Target, Activator of Hsp90 ATPase homologue 1/2-like C-terminal domain-containing protein from Flaviflexus: MPLVTVSADDDRVDVTWSLTVAPAHAWDGLSSARGLHRWLGELIDGEIAPNSTFTIDHGQGYPCSSTVEIFEPGLALAYSWTFPDEPYSRVEWRIEPQDTGTLLHLNHSGLGDLADSYRDGWLAHLIYLEGHLLDTPLPMSMLMTVASTIGRR
Binder, a 91-residue minibinder, as it first stands: MEEFEEITEEELKEFVKNFTPEQKKYLYELLKGLPESEDEQAFILLFYMLNIAMKYGKIDSEESVKLAIKIYNKYKGNEPEFLKIIKELLE

In silico complex, binder last:
């Protein structure tokens, strides 16, 4: 089952997602520009690497700036998350090997009252990440439509 | 407004006909284990089914997203009914 658990509370989103790909493949999807362009956004500056900063354009010049805080290939990736008009927040990914795949854990903390909208956005992004990893990518132009569809619940 | 309508019963049946008997059995076994009360699991699992359809069938990625949204528009707030119908069509 892709979605194992999801929660959003006053300040954070937590997701656990089951992937059928190996941990190294999941890591490449999370960290490489090739993957990022298919599920999160356009890497327009820097790279995801130890002690690095990077910037991802989430569309129409809406950049998110990040500094990498944890970089453990195949295991854990954490970075700050800063949009121009939002408070500082932090994203942490953890990759847990399974017998037939990978369990992916996401935590996004520091969100305040943004947590509910970020929950819907992360579920859409994870649908897209899975599409990329299975080599059946979904059109990025429709990502926000998928997120809003989830949010109309 | 939304450019997507609700899926018709004919469209849903036609979508399921694109699967081979082996694919239907595989998808049915996945769905059989679902708790009947998973509100958003049904919608997310639909994208997983469409991912399989794209890999084995003739549906492209834009058509897949449109189809998922049309199914959701029909069955949102009634996910148990969606799961019942899709399991029957895959059976």
């Amino acid at each position: 089952m892709p979605l194992v658990t999801v929660s959003a509370d006053d300040d954070r989103v937590d997701v656990t997602w089951s992937l059928t790909v190996a941990p190294a493949h999941a890591w490449d999807g999370l960290s490489s520009a090739r993957g990022l362009h298919r599920w999160l956004g356009e890497l327009i500056d820097g790279e995801i690497a130890p002690n690095s900063t990077f910037t991802i354009d989430h569309g129409q010049g809406y950049p998110c700036s990040s500094t990498v805080e944890i970089f453990e290939p195949g295991l854990a990736l954490a970075y700050s998350w800063t949009f121009p008009d939002e408070p500082y927040s932090r994203v942490e990914w953890r990759i847990e090997p399974q017998d037939t795949g990978t369990l992916l854990h996401l935590n996004h903390s520091g969100l305040g009252d943004l947590a509910d909208s970020y929950r819907d956005g992360w579920l859409a992004h994870l649908i897209y990440l899975e599409g990329h990893l299975l080599d059946t990518p979904l059109p990025m132009s429709m990502l926000m439509t998928v997120a809003s569809t989830i949010g109309r619940r | 407004m939304e450019e997507f309508e609700e899926i018709t019963e004919e469209e849903l049946k036609e979508f399921v006909k694109n699967f081979t008997p082996e694919q239907k059995k595989y998808l049915y076994e996945l769905l059989k284990g679902l708790p009947e009360s998973e509100d958003e699991q049904a919608f997310i699992l639909l994208f997983y089914m469409l991912n399989i359809a794209m890999k084995y069938g003739k549906i492209d990625s834009e058509e897949s997203v449109k189809l998922a949204i049309k199914i959701y528009n029909k069955y949102k707030g009634n996910e148990p009914e969606f799961l019942k119908i899709i399991k029957e069509l895959l059976e």

The binding site on the target is assembled from separate stretches of its chain. The N-terminal residues Met1, Pro2 and Leu3 lie beside Trp17 and the helix that carries Arg119, Leu123, Ile127 and Glu130. A loop, Thr136 to Pro139, leads into a second helix with Met142, Thr145, Val146, Thr149 and Ile150, and the positive pair Arg152 and Arg153 closes the site. Much of this surface is greasy, with charge at its margins.

The binder covers it mainly with its third and fourth helices. From the third, Phe43, Ile44 and Phe47 reach the greasy ground, while Asp39 and Glu40 form salt bridges with target arginines. From the fourth, Val65 and Tyr72 lean on the target's second helix and its surroundings. None of these binders has been made or tested; the structures and the binding effects alike are computed. Each step below mutates the parent sequence, meaning the best design so far, and a variant predicted to bind better becomes the new parent.

The first step is p.Tyr72Arg, on the binder's fourth helix. Tyr72 rests against the target's Thr149 and Arg153. If this mutation were made, binding to the target would probably be badly compromised, so the parent sequence stays as it is. The model no longer places the binder with confidence, and no new contacts can be read. A likely reason is charge: arginine brings a positive group to a place where the target already has one.

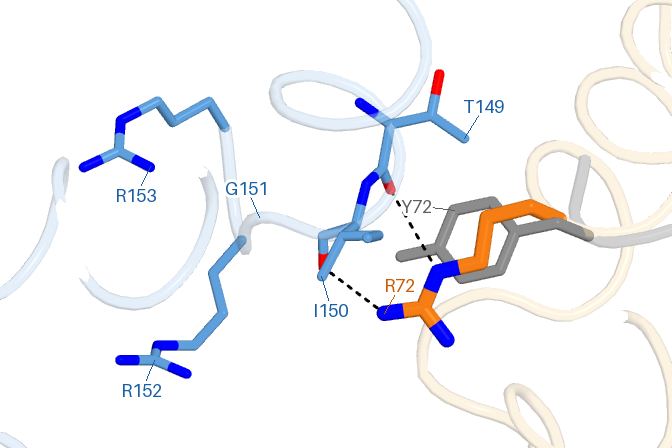
Close-up of p.Tyr72Arg, with the old side chain in gray, the new one in orange and the target's residues, among them Thr149 and Arg153, in blue. Here and below, any dashes link polar atoms that lie close in one sampled model; the description keeps to bonds found in a majority of the models.

The second step, p.Ile69Met, lies one helical turn earlier. Ile69 makes only marginal contact with the target's Thr145 and Thr149. The mutation likely makes the binder, relative to the parent sequence, a much looser one, and it is not kept. Again the predicted complex is too uncertain to show what Met69 touches. Both side chains are greasy and of similar size, so the contacts do not explain so large a loss.

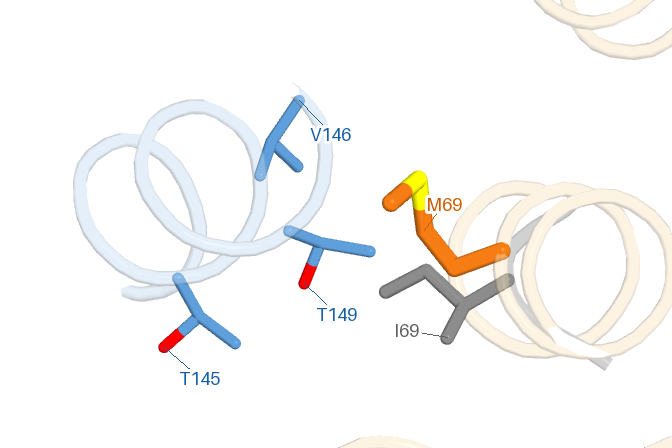
Close-up of p.Ile69Met beside the target's Thr145, Val146 and Thr149.

The third step is p.Ser61Leu, near the start of the fourth helix, where Ser61 sits against the target's Leu138. Versus the parent sequence, the Leu61 variant is probably much the weaker binder, and the parent is retained. No trustworthy placement emerges for it. Leucine should suit a greasy neighbour, so the problem may be size: the larger side chain perhaps finds no room here.

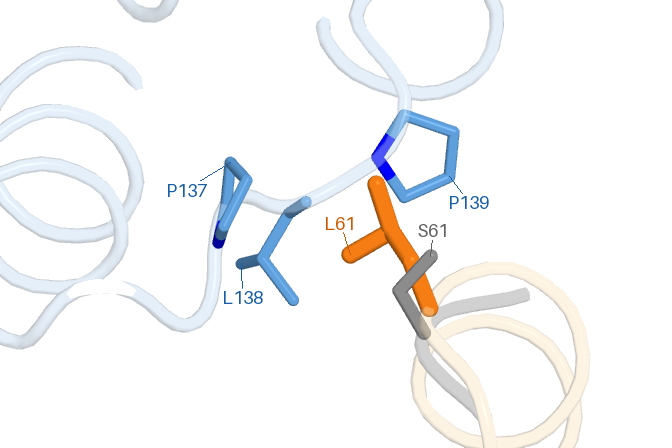
Close-up of p.Ser61Leu, laid onto the earlier design's pose, facing the target's Pro137, Leu138 and Pro139.

The fourth step changes the next residue along, p.Glu62Trp. Glu62 packs against the target's Met142. Our model estimates that this mutation greatly diminishes binding, and the parent sequence is unchanged. The variant's position on the target is left unresolved, so Trp62 has no contacts to report. Tryptophan is far bulkier than glutamate, and crowding is a reasonable guess.

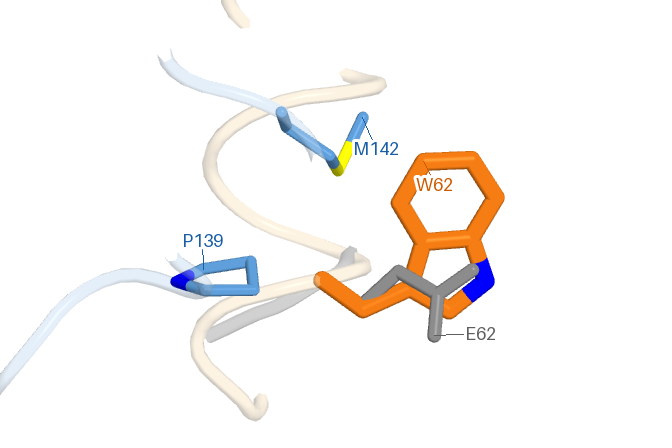
Close-up of p.Glu62Trp, laid onto the earlier design's pose, near the target's Pro139 and Met142.

The fifth step combines p.Tyr48Asp, p.Ser61Gly and p.Lys76Phe. Tyr48, on the third helix, packs on the target's Pro2; Ser61 touches Leu138; Lys76, in the loop after the fourth helix, sits close to Arg152, positive against positive. Under this triple variant, interaction with the target is predicted to be favoured, and it becomes the new parent sequence. Asp48 still meets Pro2 but now lies near the target's Glu130, a like charge. Gly61 only grazes the loop from Pro137 to Pro139, and Phe76 covers Arg153. Removing the lysine's repulsion may help, but the three mutations arrive together and none can be credited alone.

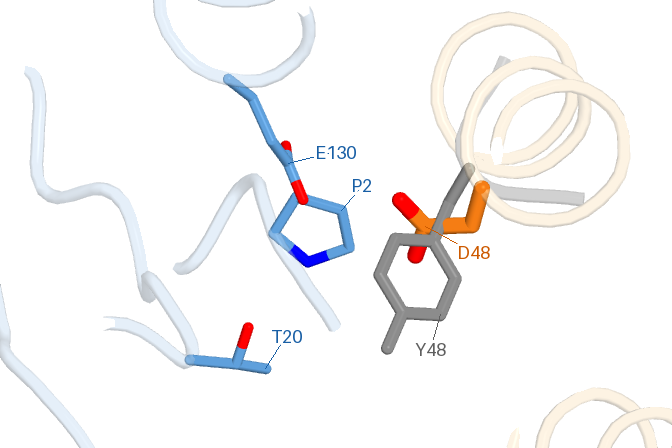
Close-up of p.Tyr48Asp with the target's Pro2, Thr20 and Glu130.

The sixth step brings p.Gln41Lys, p.Ile44Phe and p.Asp48Val, all on the third helix. The side chain of Gln41 hydrogen-bonds to the backbone of the target's Leu3; Ile44 packs among Pro2, Leu3, Trp17 and Ile127; Asp48 touches Pro2 near Glu130. If these mutations were made, binding would probably be compromised, and the parent sequence stands. Lys41 and Val48 hold no lasting contact, and Phe44 reaches only Met1. The pose shifts: Phe43 gains Leu3, Trp17 and Ile127 but leaves Val146, while Glu40 loses its salt bridges with Arg119 and Arg153. That lost charge pairing may account for part of the drop.

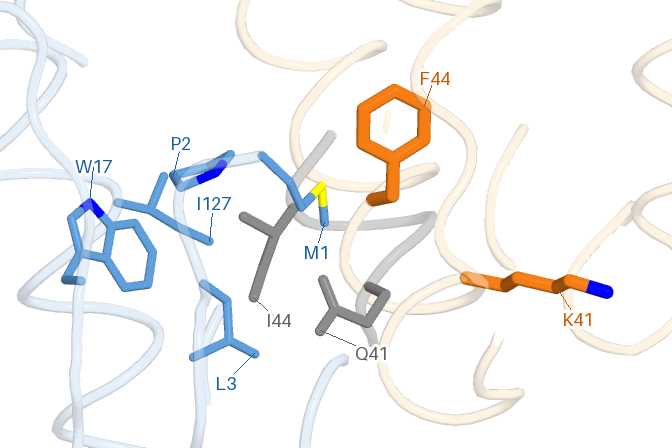
Close-up of p.Gln41Lys and p.Ile44Phe around the target's Met1, Pro2, Leu3, Trp17 and Ile127.

The seventh step is a single mutation, p.Asp48Glu. In the parent, Asp48 packs on the target's Pro2 with Glu130 uncomfortably near. The change likely makes the binder, relative to the parent sequence, a tighter one, and Glu48 is carried forward. Glu48 itself only brushes Pro2. Around it the pose moves: Leu30 settles on Met1, and Asp39 takes over the salt bridges to Arg119 and Arg153 that Glu40 gives up, while Gln41 loses its hydrogen bond to Leu3. Relief from the like charge of Glu130 is a plausible cause.

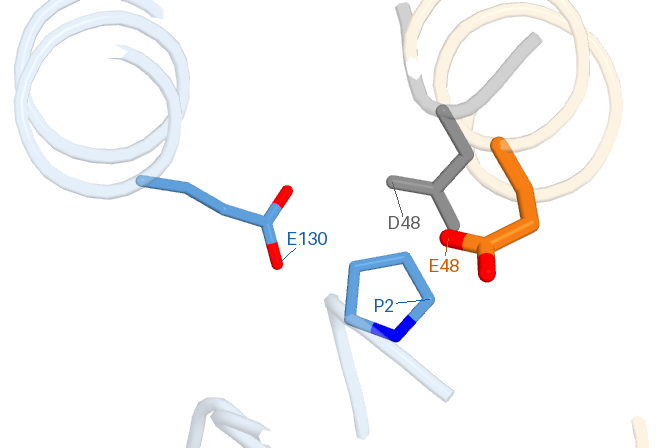
Close-up of p.Asp48Glu with the target's Pro2 and Glu130.

The eighth step is p.Val65Phe, on the fourth helix. Val65 nestles against the target's Leu138, Pro139 and Met142. Versus the parent sequence, the Phe65 variant is probably a far weaker binder, and valine is kept. The model cannot settle on how this variant docks. The surroundings are greasy enough for phenylalanine, so its extra size is the likelier obstacle.

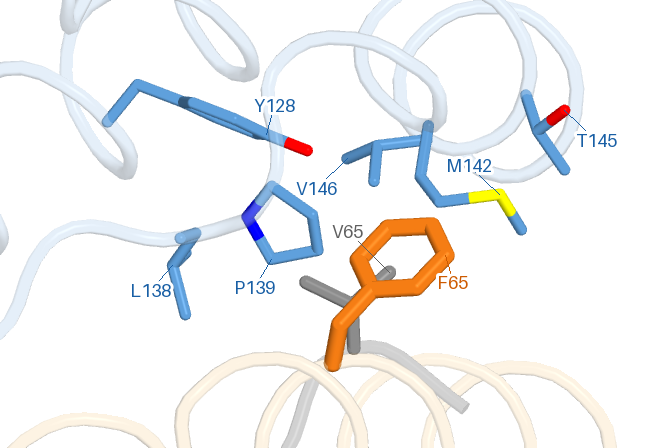
Close-up of p.Val65Phe among the target's Leu138, Pro139, Met142 and Val146.

The ninth step joins p.Leu30Gln, p.Glu48Asp and p.Tyr72Lys. Leu30, on the second helix, packs on the target's Met1; Glu48 skims Pro2; Tyr72 now covers Thr149 and Ile150. Our model estimates that the set greatly diminishes binding, so the parent sequence remains. Gln30 keeps Met1, Asp48 packs on Pro2, and Lys72 holds Thr149 but not Ile150. In the shifted pose, Glu40 regains Arg119 and Val65 finds Val146, yet Asp39 loses Arg119 and Phe43 loses Trp17 and Ile127. The lost greasy contact at Phe43 may matter, though the blame cannot be divided among the mutations.

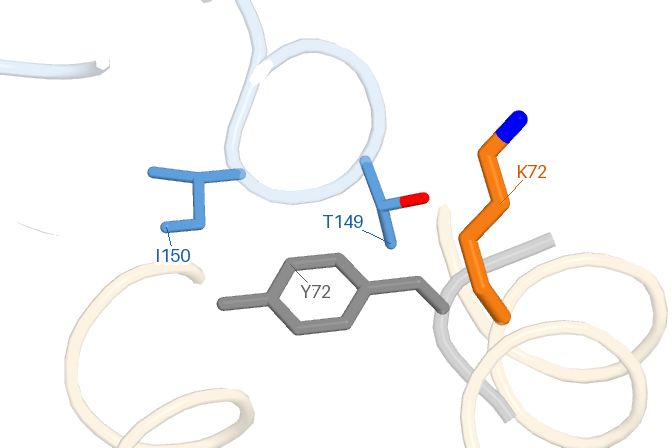
Close-up of p.Tyr72Lys beside the target's Thr149 and Ile150.

The tenth step carries p.Phe4Tyr, p.Lys32Glu and p.Asn51Leu. Phe4, near the binder's N-terminus, packs on the target's Arg152; Lys32 has no steady partner; Asn51 hydrogen-bonds to Glu130. Under this variant, interaction with the target is predicted to be strongly disfavoured, and the parent is kept. Tyr4 and Glu32 have no lasting contact, while Leu51 merely packs on Glu130. Leu30 gains Pro2, Glu40 gains Arg119 and Ile44 gains Trp17, but Asp39 loses Arg119 and Phe43 loses Leu3 and Trp17. Leucine cannot replace asparagine's hydrogen bond, which may be part of the cost.

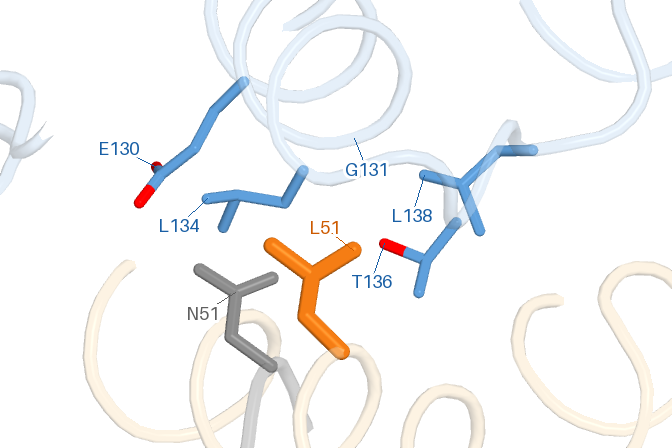
Close-up of p.Asn51Leu near the target's Glu130, Leu134, Thr136 and Leu138.

The eleventh step pairs p.Glu40Ile with p.Glu48Asp and p.Tyr72Lys. Glu40 packs on the target's Val6, Glu48 lightly meets Pro2, and Tyr72 covers Thr149 and Ile150. If these mutations were made, binding would probably be compromised, and the parent sequence holds. Ile40 has only faint contact with Leu3, Arg119, Leu123 and Ile150. Asp48 packs on Pro2 but is again near Glu130, and Lys72 keeps only Thr149. As the pose shifts, Gln41 reaches Met1, Phe43 reaches Thr149 and Ile44 reaches Trp17; Leu30 leaves Met1, and Asp39 loses its salt bridges with Arg119 and Arg153. Losing those charge pairs is a likely contributor.

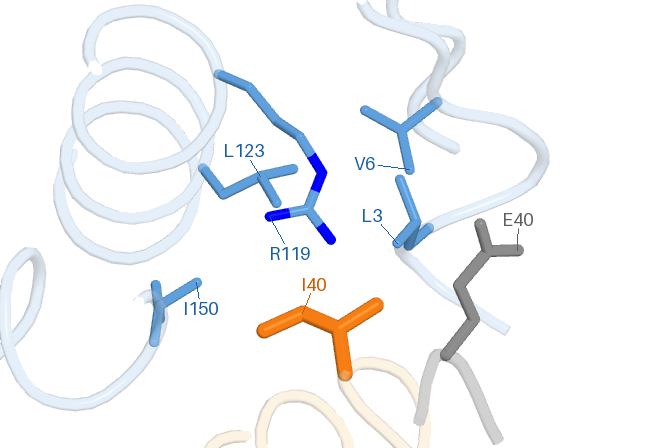
Close-up of p.Glu40Ile with the target's Leu3, Val6, Arg119, Leu123 and Ile150.

The twelfth step consists of p.Phe43Asn, p.Asn51Ser and p.Tyr72His. Phe43 lies amid the target's Leu3, Trp17, Leu123, Ile127 and Ile150; Asn51 hydrogen-bonds to Glu130; Tyr72 packs on Thr149 and Ile150. The set likely makes the binder, relative to the parent sequence, a much looser one, and nothing is carried over. The predicted arrangement is too unsure for any new contact to be trusted. Polar Asn43 is a poor match for such greasy surroundings, which may explain some of the loss.

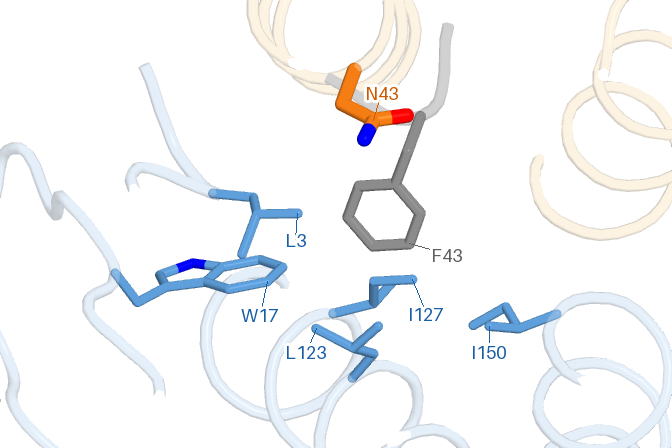
Close-up of p.Phe43Asn among the target's Leu3, Trp17, Leu123, Ile127 and Ile150.

The thirteenth step contains p.Lys66Asp, p.Ile69Asp and p.Phe76Lys. Lys66 lightly touches the target's Met142, Ile69 packs on Thr145, and Phe76 lies over Arg152 and Arg153. Versus the parent sequence, this variant is probably much the weaker binder, and the parent survives intact. Its docking cannot be predicted reliably. Lys76 restores a positive charge beside two arginines, a likely handicap, but the aspartates may be equally to blame.

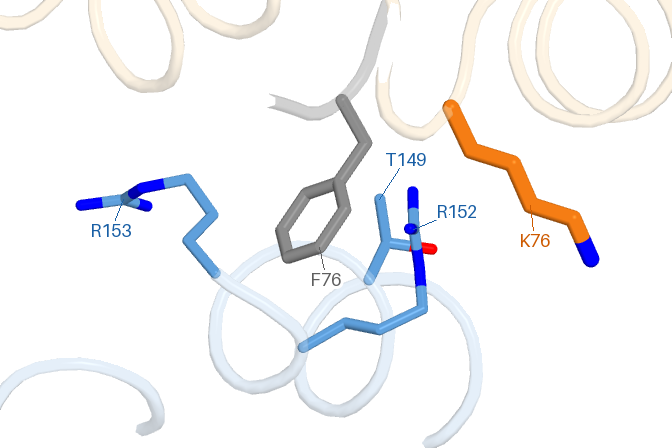
Close-up of p.Phe76Lys with the target's Thr149, Arg152 and Arg153.

The fourteenth step unites p.Leu30His, p.Phe43Leu and p.Glu48Leu. Leu30 packs on the target's Met1, Phe43 fills the space between Leu3, Trp17, Leu123, Ile127 and Ile150, and Glu48 grazes Pro2. Our model estimates that the set greatly diminishes binding, and the parent sequence is kept. His30 stays on Met1, Leu43 keeps Leu3, Leu123 and Ile150, and Leu48 finds no lasting partner. The pose shifts, with Glu3 gaining a salt bridge and a backbone hydrogen bond to Arg152, and Leu46 gaining Ile150. Ile44 loses Leu3, Asn51 loses Glu130 and Met54 loses Thr136. A more polar residue against Met1 may hurt, but the contacts do not single out a cause.

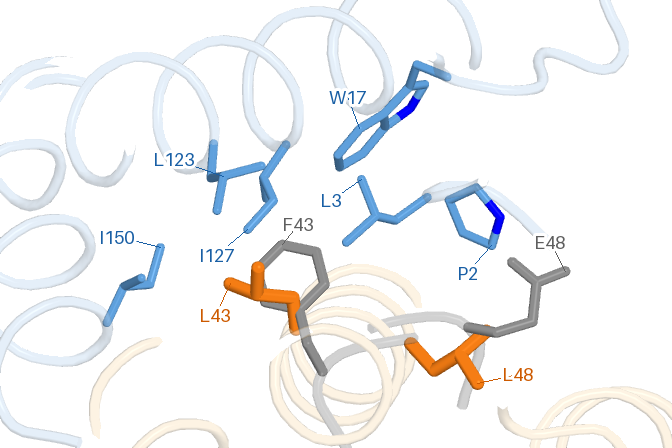
Close-up of p.Phe43Leu and p.Glu48Leu with the target's Pro2, Leu3, Trp17, Leu123, Ile127 and Ile150.

The fifteenth step gathers p.Phe43Tyr, p.Met54Leu and p.Val65Leu. Phe43 holds the same greasy pocket, Met54 packs on the target's Thr136 and Leu138, and Val65 on Leu138, Pro139 and Met142. Under this variant, interaction with the target is predicted to be disfavoured, and the parent stays. Tyr43 hydrogen-bonds to Glu130 and packs on it, Pro2 and Trp17; Leu54 barely meets Thr136; Leu65 trades Leu138 for Val146. The pose shifts: Phe4 gains Thr145 and Asp39 gains Val6 and Leu123, while Leu30 leaves Met1, Ile44 leaves Leu3 and Asn51 loses Glu130. Tyr43's added polarity may draw it away from the greasy pocket.

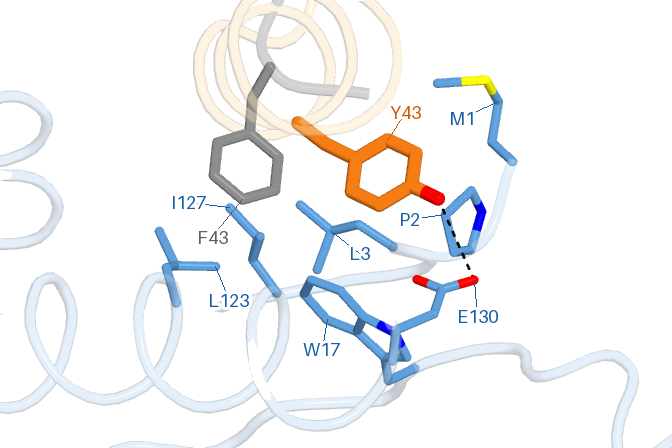
Close-up of p.Phe43Tyr with the target's Pro2, Leu3, Trp17, Leu123, Ile127 and Glu130.

The sixteenth step assembles p.Lys32Glu, p.Phe43Ile and p.Phe76Leu. Lys32 touches nothing steadily, Phe43 occupies its pocket, and Phe76 covers the target's Arg152 and Arg153. If these mutations were made, binding would probably be almost untouched, and with no gain predicted the parent sequence remains. Glu32 is also without a partner, Ile43 only skims Ile150, and Leu76 still covers both arginines. In the shifted pose, Leu30 exchanges Met1 for Leu3, Leu34 gains Leu3, and Gly33 forms a backbone-to-backbone hydrogen bond with Met1; Asp39 loses Arg119 and Asn51 loses Glu130. The gains around Met1 and Leu3 perhaps offset the losses.

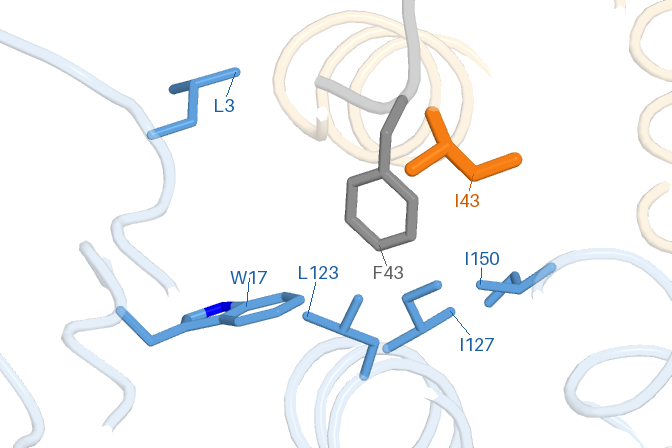
Close-up of p.Phe43Ile with the target's Leu3, Trp17, Leu123, Ile127 and Ile150.

The best design overall is therefore the parent set at the seventh step, which differs from the first binder by p.Tyr48Glu, p.Ser61Gly and p.Lys76Phe and is predicted to bind far better: MEEFEEITEEELKEFVKNFTPEQKKYLYELLKGLPESEDEQAFILLFEMLNIAMKYGKIDGEESVKLAIKIYNKYFGNEPEFLKIIKELLE

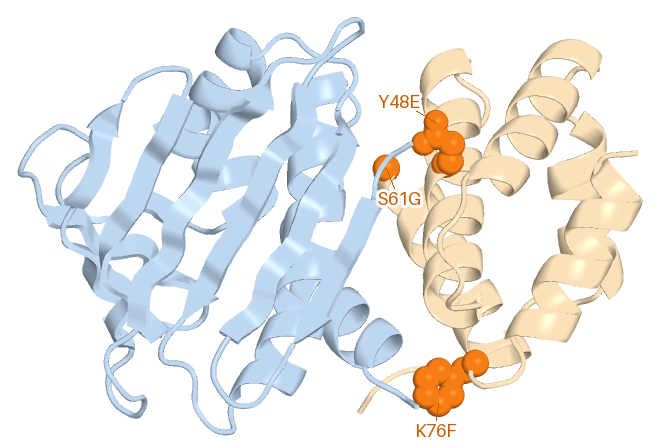
The whole final complex, with the target in pale blue, the binder in pale orange and the side chains that differ from the first binder as orange spheres.

What the predictions favor for this target is a greasy centre, compact contacts along the fourth helix and well-placed charge at the edges. Position 43 serves the centre best with a greasy side chain: phenylalanine is kept, isoleucine is tolerated in one set, and asparagine, tyrosine and leucine appear only in losing sets. Leucine at 30 suits Met1; glutamine and histidine both belong to sets with large losses.

On the fourth helix, size needs care. Position 65 favors valine, since phenylalanine alone is very costly and leucine sits in a losing set. Position 61 favors a small residue: leucine alone does badly, while glycine belongs to a winning set. Tryptophan at 62 is best avoided, as is methionine at 69, though the latter's penalty remains unexplained. Position 72 favors tyrosine; arginine alone is very costly, and lysine and histidine occur only in losing sets.

Near the target's arginines, the binder should offer acids or greasy cover rather than more positive charge. Asp39 pairs with Arg119 and Arg153 in the best design, although it is never mutated itself. Position 76 favors phenylalanine, with leucine apparently acceptable, and lysine is best avoided. Near Glu130, glutamate at 48 is preferred to aspartate in the one direct comparison, and Asn51 offers a hydrogen bond worth keeping, though its mutations were tried only in combination.